Designing a nanobody against a HAD family hydrolase

The target is a hydrolase of the haloacid dehalogenase (HAD) family, and the sequence shown may be just one domain of it. The binding site includes a stretch of beta strand and the helices and loops around it, a surface that mixes acidic and hydrophobic side chains.

Target sequence: MQPADYDVWLFDLDGTLVDTEWSYTREVFDRVGDRVGHEFSDYQAEVLWHGLGGSRDAQLREWGFEPSAFWDAFHDVEDPTARAEATYLHEDAAQVADLDRPTGVVTHCAEFLTEPVMDSLDIGDWFDVVVCCDDDTGWKPDPRPIELALDGLDAGPNHDGVYVGDAESDVGAARNAGLDGVHVERHDPHKRGHCVLGDHRVESFDDLFLAPRCAD

Starting nanobody: QVQLQESGGGLVQPGGSLRLSCAASGFTVNDYYMYWVRQAPGEGREWVSVIRPGSGNAYYADSVKGRFTIARDNVKNTLYLLMDSLKSDDTAVYYCAARKDRVITPSSSHHWGQGTQVTVSS

Predicted structure:
């Protein structure tokens, strides 16, 4: 796959381009746990942080939490500076800087965290648009956040586009928006609650930007 | 008040050249994502070229790459599209667009010009 294979390149942020030190994630869940009266196991924290069980709200309800109260506590305990300091760029994701075409981010991460992370890593200039999902945009696999990013790029429905993400909701959103979906395998398959069926699957961005394959 | 006014369109033969201009007021073109977008009759909008704020990179749709050049003149606060080797498929209304913020929401919008017609015909 090469940059020229698509007119538009969209990326998920967390788990795809960047990741966060576990000690930060663990501390967030400890502090949220204090507020909601629950001790989150490492398994529960990992599942919720990476969305490994599918819908985070469905998982929270299954565990007996009210999602809105959980997310209020969750965003209340996160500090944008601390989040940015604990976030690192995946080494293979540096290749995204070399894309010479419309590029964007579509993320479930809130804007108040996303912008400081991107500024701290100096990756903001890689992208023409950023969509931070919320109730107004919709949540992946809903196609609306991707459609909003395409509108921001003025990419018409006839443009070939790709969305790259680490979760089933990412490839689902891509398909629902009429884009190709690329699954970047960042997580142990045994920890996922769902199969991820993208148009392409890669283990790293090194595989994503390789020279064209010989005849298929 | 943000305003964009395109000019420089017209009728040209295949292989010809045009320079489109987009005069901006109410903002500094160097601080904004600046776009050229075109719309052929009966078609959806097609992005043509974008230039990022500051010394950011410019890039082009594959259909125009190598033929079109986007440029800013910060003294005149004007965006240009230099169009060479024009083809009949380049016939469209060309719009200038501007957006300040990288983060967009459902309430976000580009600022748009009125458009200028480019017709490539033998």
């Amino acid at each position: 796959m090469q940059p020229a294979d698509y007119d538009v390149w969209l990326f998920d942020l967390d788990g795809t381009l960047v990741d966060t030190e576990w000690s930060y994630t663990r501390e967030v869940f400890d502090r949220v746990g204090d507020r909601v009266g629950h001790e989150f196991s490492d398994y529960q924290a990992e599942v919720l942080w990476h969305g490994l069980g599918g819908s985070r709200d469905a998982q929270l309800r299954e565990w007996g939490f009210e999602p809105s109260a959980f997310w209020d506590a969750f965003h209340d305990v996160e500090d944008p500076t601390a989040r940015a300091e604990a976030t690192y760029l995946h080494e293979d994701a540096a290749q995204v800087a070399d894309l010479d075409r419309p590029t964007g981010v579509v993320t479930h991460c809130a804007e108040f965290l996303t912008e400081p992370v991107m500024d701290s890593l100096d990756i903001g200039d890689w992208f023409d648009v950023v969509v931070c999902c919320d109730d107004d945009t919709g949540w992946k696999p809903d196609p609306r956040p991707i459609e909003l990013a395409l509108d921001g790029l003025d990419a018409g429905p006839n443009h070939d586009g790709v969305y790259v993400g680490d979760a089933e909701s990412d490839v689902g959103a891509a398909r629902n928006a009429g884009l190709d979906g690329v699954h970047v395998e960042r997580h142990d398959p045994h920890k996922r609650g769902h199969c991820v069926l993208g148009d392409h699957r890669v283990e790293s961005f090194d595989d994503l930007f390789l020279a064209p394959r010989c005849a298929d | 008040q943000v305003q964009l006014q395109e000019s420089g369109g017209g009728l040209v033969q295949p292989g010809g050249s045009l320079r489109l201009s987009c005069a901006a007021s109410g903002f500094t073109v160097n601080d904004y994502y600046m776009y050229w977008v075109r719309q052929a009759p009966g078609e959806g909008r097609e992005w043509v070229s974008v230039i990022r704020p500051g010394s950011g990179n410019a890039y082009y749709a594959d259909s125009v790459k190598g033929r079109f050049t986007i440029a800013r003149d910060n003294v005149k606060n004007t965006l240009y599209l230099l169009m060479d080797s024009l083809k009949s498929d380049d016939t469209a209304v060309y719009y200038c667009a501007a957006r300040k913020d990288r983060v967009i929401t459902p309430s976000s919008s580009h600022h748009w010009g009125q458009g200028t017609q480019v017709t490539v015909s033998s």

Residues are numbered sequentially along each chain, not by an antibody scheme. All structures and outcomes here are computed predictions rather than measurements.

In the starting model, the binder's CDR3 pairs with the strand through backbone hydrogen bonds to target V130, while CDR1, CDR2 and the framework meet the surrounding surface. Each trial edits the baseline, meaning the best design so far, and is compared with it.

Trial 1 combines Y59W and P106V. Binder Y59, in CDR2, rests against target D100 and R101, and binder P106, in CDR3, against target D136, T137 and L148. The predictions suggest that the pair may render the binder far less potent. No reliable bound arrangement emerges, so there are no contacts to interpret and neither edit can be singled out. Both are dropped.

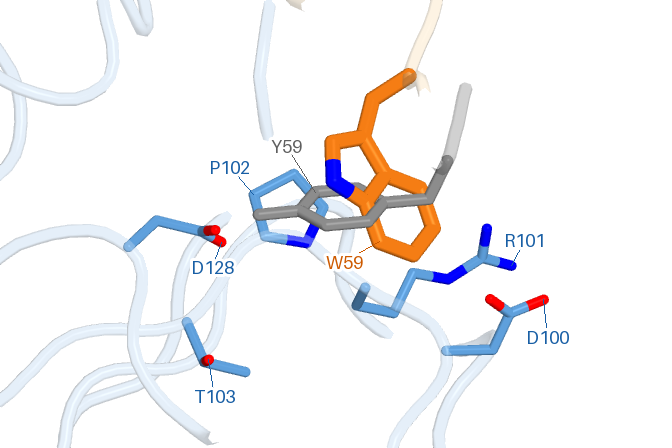
Y59W near target D100, R101 and P102, with the old side chain gray, the new one orange and target residues blue. These views use one predicted model apiece and draw its polar contacts as dashes; some don't hold up in repeat predictions, and the text doesn't count them.

Trial 2 makes Y35R in CDR1, where the tyrosine lies against target L153. With this edit included, the binder is predicted to outbind the baseline. The arginine forms a salt bridge with target D154, while binder H110 gives up its hydrogen bonds to target G152 and D154. Pairing the aspartate with a positive charge apparently outweighs that loss. Y35R joins the baseline.

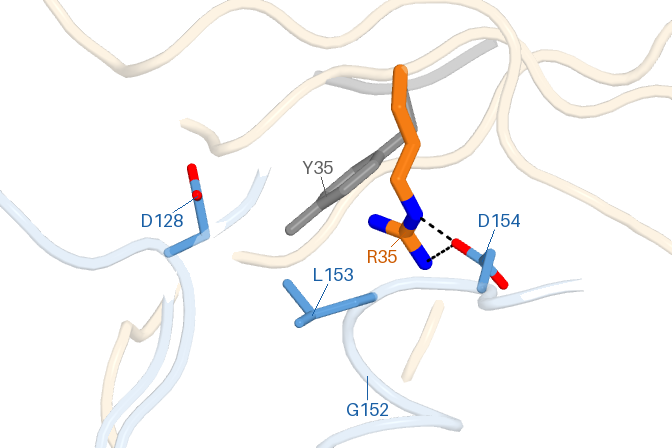
Y35R with target G152, L153 and D154.

Trial 3 makes R52E in CDR2. The arginine forms a salt bridge with target D128 and hydrogen bonds to the backbone of target D125 and W126. Assuming the binder acquires this edit, the complex is expected to be far less stable. The binder docks differently, and the glutamate finds no lasting partner. It cannot donate hydrogen bonds to backbone carbonyls, and the acidic loop probably repels it. The baseline keeps R52.

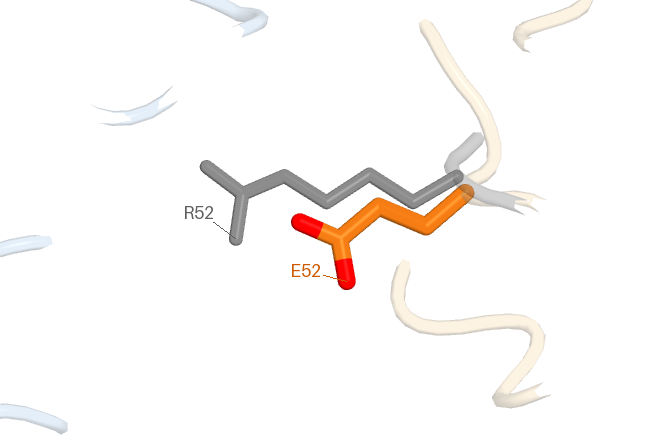
R52E with the old binder laid onto the new pose and no target residue near enough to draw.

Trial 4 makes V103P in CDR3, where the valine touches target E111, E115 and V130. The direction of predicted binding is sharply downward. The model settles on no trustworthy placement, so the reason is uncertain. Proline restricts the backbone, and here it may distort the segment between binder R102 and I104, which both pair with target V130. The edit is discarded.

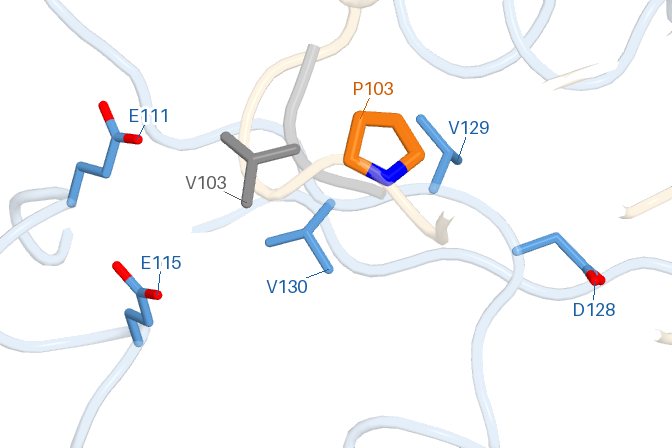
V103P with target E111, E115 and V130.

Trial 5 combines V103Y and S109V in CDR3. The valine at 103 touches target E111, E115 and V130, while the serine has no regular contact with the target. The predicted effect on binding is positive. Binder Y103 keeps the valine's partners and adds target C132, while binder V109 stays out of the interface. Elsewhere, binder Y59 gains contact with target P102 and a hydrogen bond to target D128, and binder R102 gains a salt bridge with target D125. The ring plausibly covers this patch more fully, but the trial does not separate the edits. Both are carried forward.

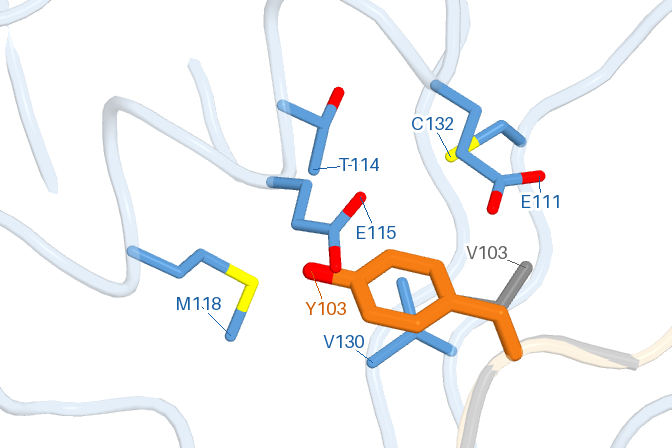
V103Y with target E111, E115, V130 and C132.

Trial 6 makes Y59M. The tyrosine now lies against target D100, R101, P102 and D128, and hydrogen bonds to the last of these. By prediction, the edited binder should bind more avidly than the baseline. Methionine keeps target D100, R101 and P102 but lets go of D128, so that hydrogen bond appears dispensable. A flexible side chain may fit the loop better, though the contacts alone do not explain the gain. Y59M enters the baseline.

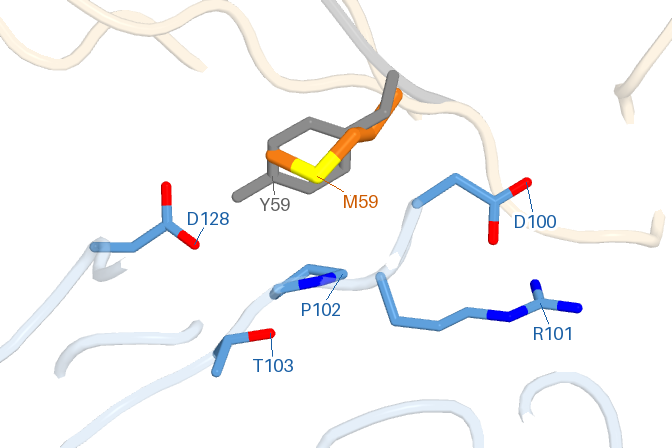
Y59M with target D100, R101, P102 and D128.

Trial 7 makes Y103F, removing the hydroxyl from the ring that meets target E111, E115, V130 and C132. In the model, this leaves the binder about equally potent. Phenylalanine holds the same partners and also touches target T114, which suggests that the ring matters more than its hydroxyl. The baseline retains Y103.

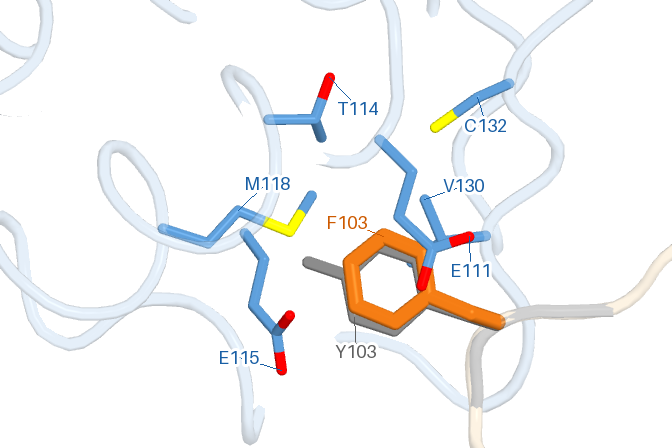
Y103F with target E111, T114, E115, V130 and C132.

Trial 8 combines R35Y and R52K. Binder R35 pairs with target D154, while binder R52 engages target D128 and the backbone of D125 and W126. As long as both edits are present, the binder is expected to fall far short of the baseline. The tyrosine only grazes the target, and the lysine keeps just a hydrogen bond to the backbone of target D125. Framework hydrogen bonds from binder E43 to target N158 and from binder W47 to target D154 also disappear. The missing salt bridges are a likely cause, although their shares cannot be separated here. Neither edit is kept.

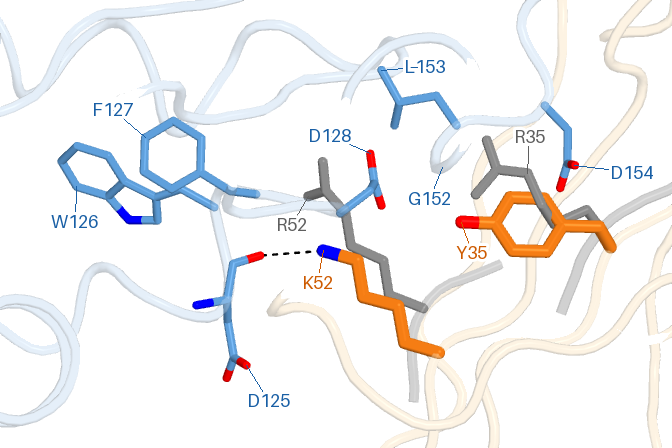
R52K and R35Y with target D125, W126, D128 and D154.

Trial 9 combines R52N and T105I. Binder R52 holds the target's D125 to D128 segment, whereas binder T105, in CDR3, only brushes target L148. With these edits, the computed complex is much less stable. No dependable pose is found. Asparagine lacks arginine's reach and charge, which could account for this, but T105I may also contribute. The baseline stands.

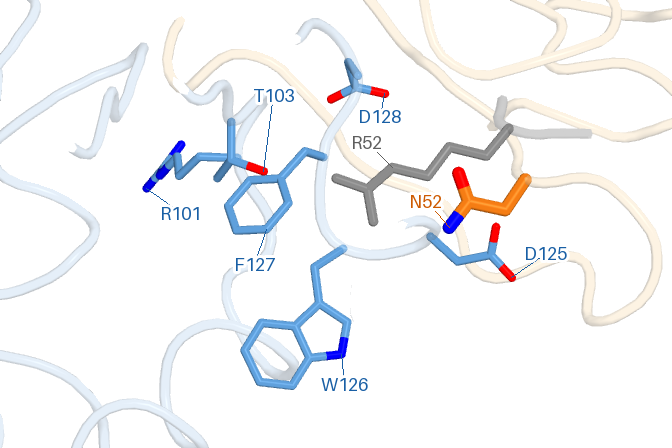
R52N with target D125, W126 and D128.

Trial 10 combines Y33S and Y103E. Binder Y33, in CDR1, leans on target D128, and binder Y103 covers target E111, E115, V130 and C132. Predicted binding moves steeply downward. The serine makes no sustained contact, and the glutamate touches only target E111, a like charge. Binder R102 and I104 also lose their packing against target V130 and V131, respectively. Lost aromatic surface and charge repulsion are both plausible causes, and both edits are set aside.

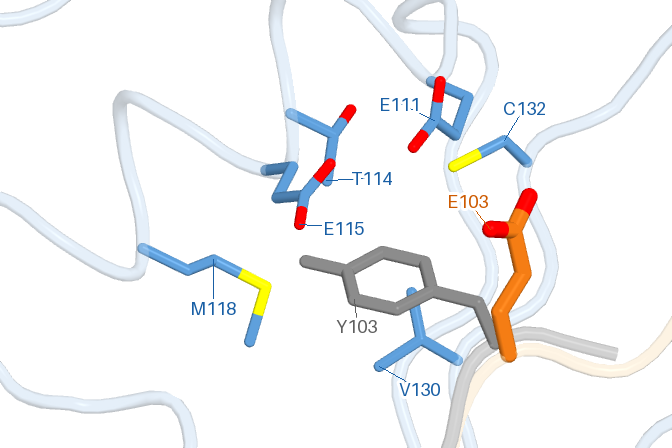
Y103E with target E111, E115, V130 and C132.

Trial 11 makes R102P in CDR3. The arginine forms a salt bridge with target D125, touches target G124 and V130, and hydrogen bonds to the backbone of each. The effect on predicted binding is roughly neutral. Proline retains only the backbone-to-backbone hydrogen bond with target V130. That pairing may matter more than the side-chain contacts, or proline's rigidity may make up for their loss. R102 remains in the baseline.

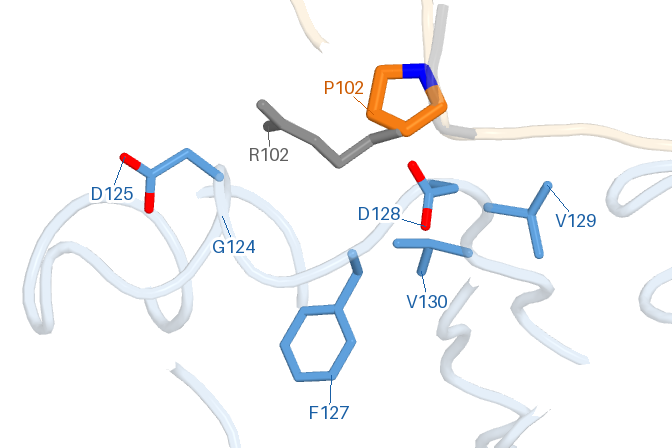
R102P with target G124, D125 and V130.

Trial 12 makes R35L, replacing the arginine paired with target D154. The edited binder should bind far less avidly, according to the model. Leucine scarcely reaches the aspartate, and framework contacts from binder E43 to target N158 and from binder W47 to target H159 are lost. A nonpolar side chain probably leaves the carboxylate poorly compensated at the interface. The edit is not kept.

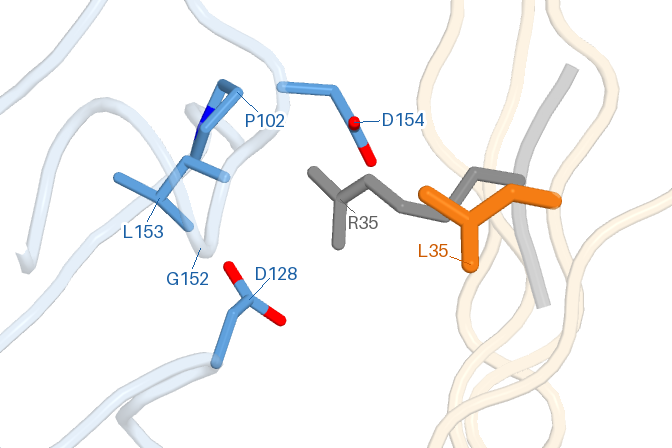
R35L with target G152, L153 and D154.

Trial 13 makes R102Y, again replacing the arginine that meets target G124, D125 and V130. This edit is predicted to render the binder much less potent. Tyrosine keeps the hydrogen bonds to target G124 and V130 and adds contact with target M118, F127 and D128. The salt bridge goes, but proline lost it without penalty. More likely the bulky ring shifts the binder, since binder I104 loses target V131 and binder W47 loses its backbone hydrogen bond to target D154. The baseline is unchanged.

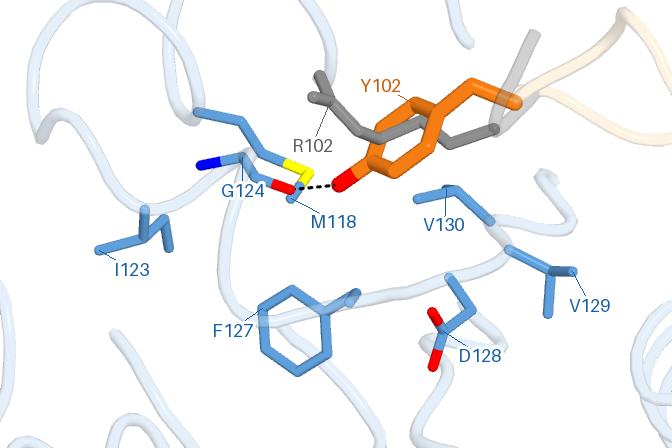
R102Y with target M118, G124, F127, D128 and V130.

Trial 14 makes R35S at the salt bridge with target D154. With serine in place, the binder is expected to underperform the baseline. Serine hydrogen bonds to the aspartate, but binder E43 and W47 lose their hydrogen bonds to target N158 and D154. The drop is smaller than with leucine, suggesting that a neutral hydrogen bond partly substitutes for the charge pair. R35 stays.

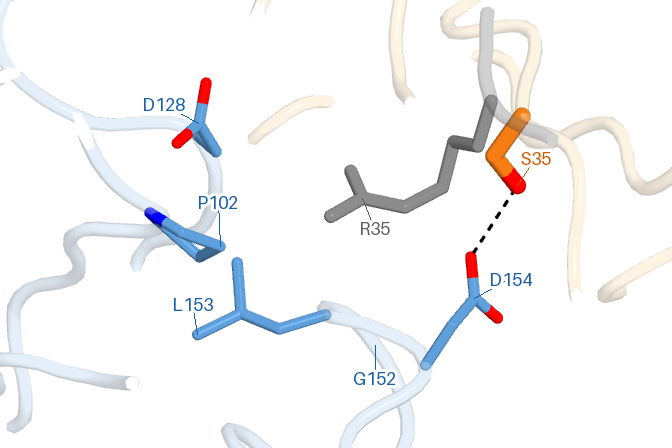
R35S with target G152, L153 and D154.

Trial 15 makes R52K alone, at the arginine that binds target D128 and the backbone of D125 and W126. Given this edit, the modelled complex is far less stable. Lysine keeps the backbone hydrogen bonds but neither touches target D128 nor forms a salt bridge with it. Positive charge alone seems insufficient, probably because it takes arginine's broad guanidinium group to engage backbone and carboxylate together. The edit is dropped.

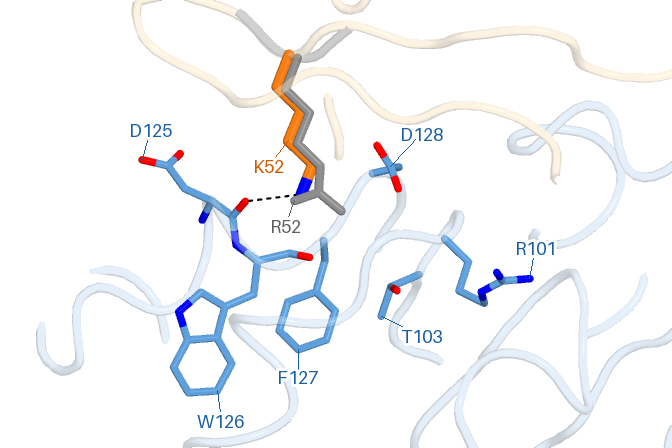
R52K with target D125, W126 and D128.

Trial 16 combines M59T and R102N. Binder M59 lies along target D100, R101 and P102, and binder R102 meets target G124, D125 and V130. The predicted direction for binding is downward. Threonine no longer reaches target P102. Asparagine loses the salt bridge but keeps the hydrogen bonds, adds one to the backbone of target F127, and touches target D128 and V129. Since proline was tolerated at binder position 102, reduced packing at 59 is a reasonable suspect, but neither edit is tested alone. Neither is adopted.

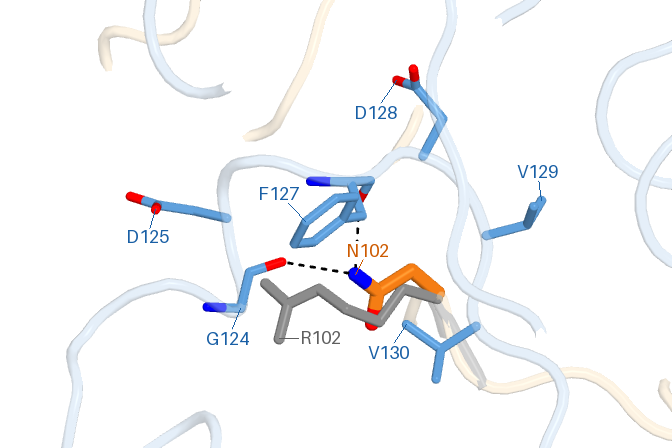
R102N with target G124, F127, D128, V129 and V130.

The best design is the baseline reached in trial 6, carrying Y35R, Y59M, V103Y and S109V. It is predicted to bind far better than the starting nanobody, and its interface is modelled with confidence.

Final sequence: QVQLQESGGGLVQPGGSLRLSCAASGFTVNDYYMRWVRQAPGEGREWVSVIRPGSGNAMYADSVKGRFTIARDNVKNTLYLLMDSLKSDDTAVYYCAARKDRYITPSSVHHWGQGTQVTVSS

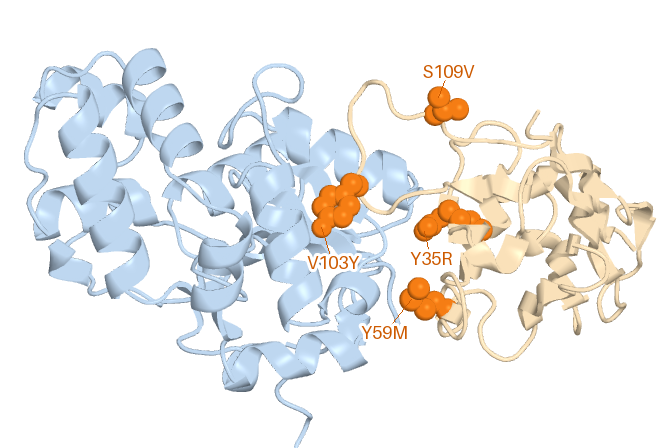
The whole final complex, with the target pale blue, the binder pale orange and side chains that differ from the start as orange spheres.

The predictions favor a binder that meets this target's aspartates with arginines, at binder position 35 for target D154 and at binder position 52 for target D128 and the nearby backbone. They favor an aromatic ring, tyrosine or phenylalanine, at binder position 103 over target V130 and C132, and methionine at binder position 59 along target D100 to P102. The favored designs also keep the backbone of binder residues 102 and 104 paired with target V130, with either arginine or proline serving at 102. Binder Y33, W47, I104 and P106 supply further packing, though no trial isolates their value.

The predictions disfavor uncharged side chains at binder position 35, every replacement tried at 52 including lysine, tyrosine at 102 and proline at 103. An acidic residue at 103, beside target E111, also looks best avoided, although that evidence comes from a paired edit.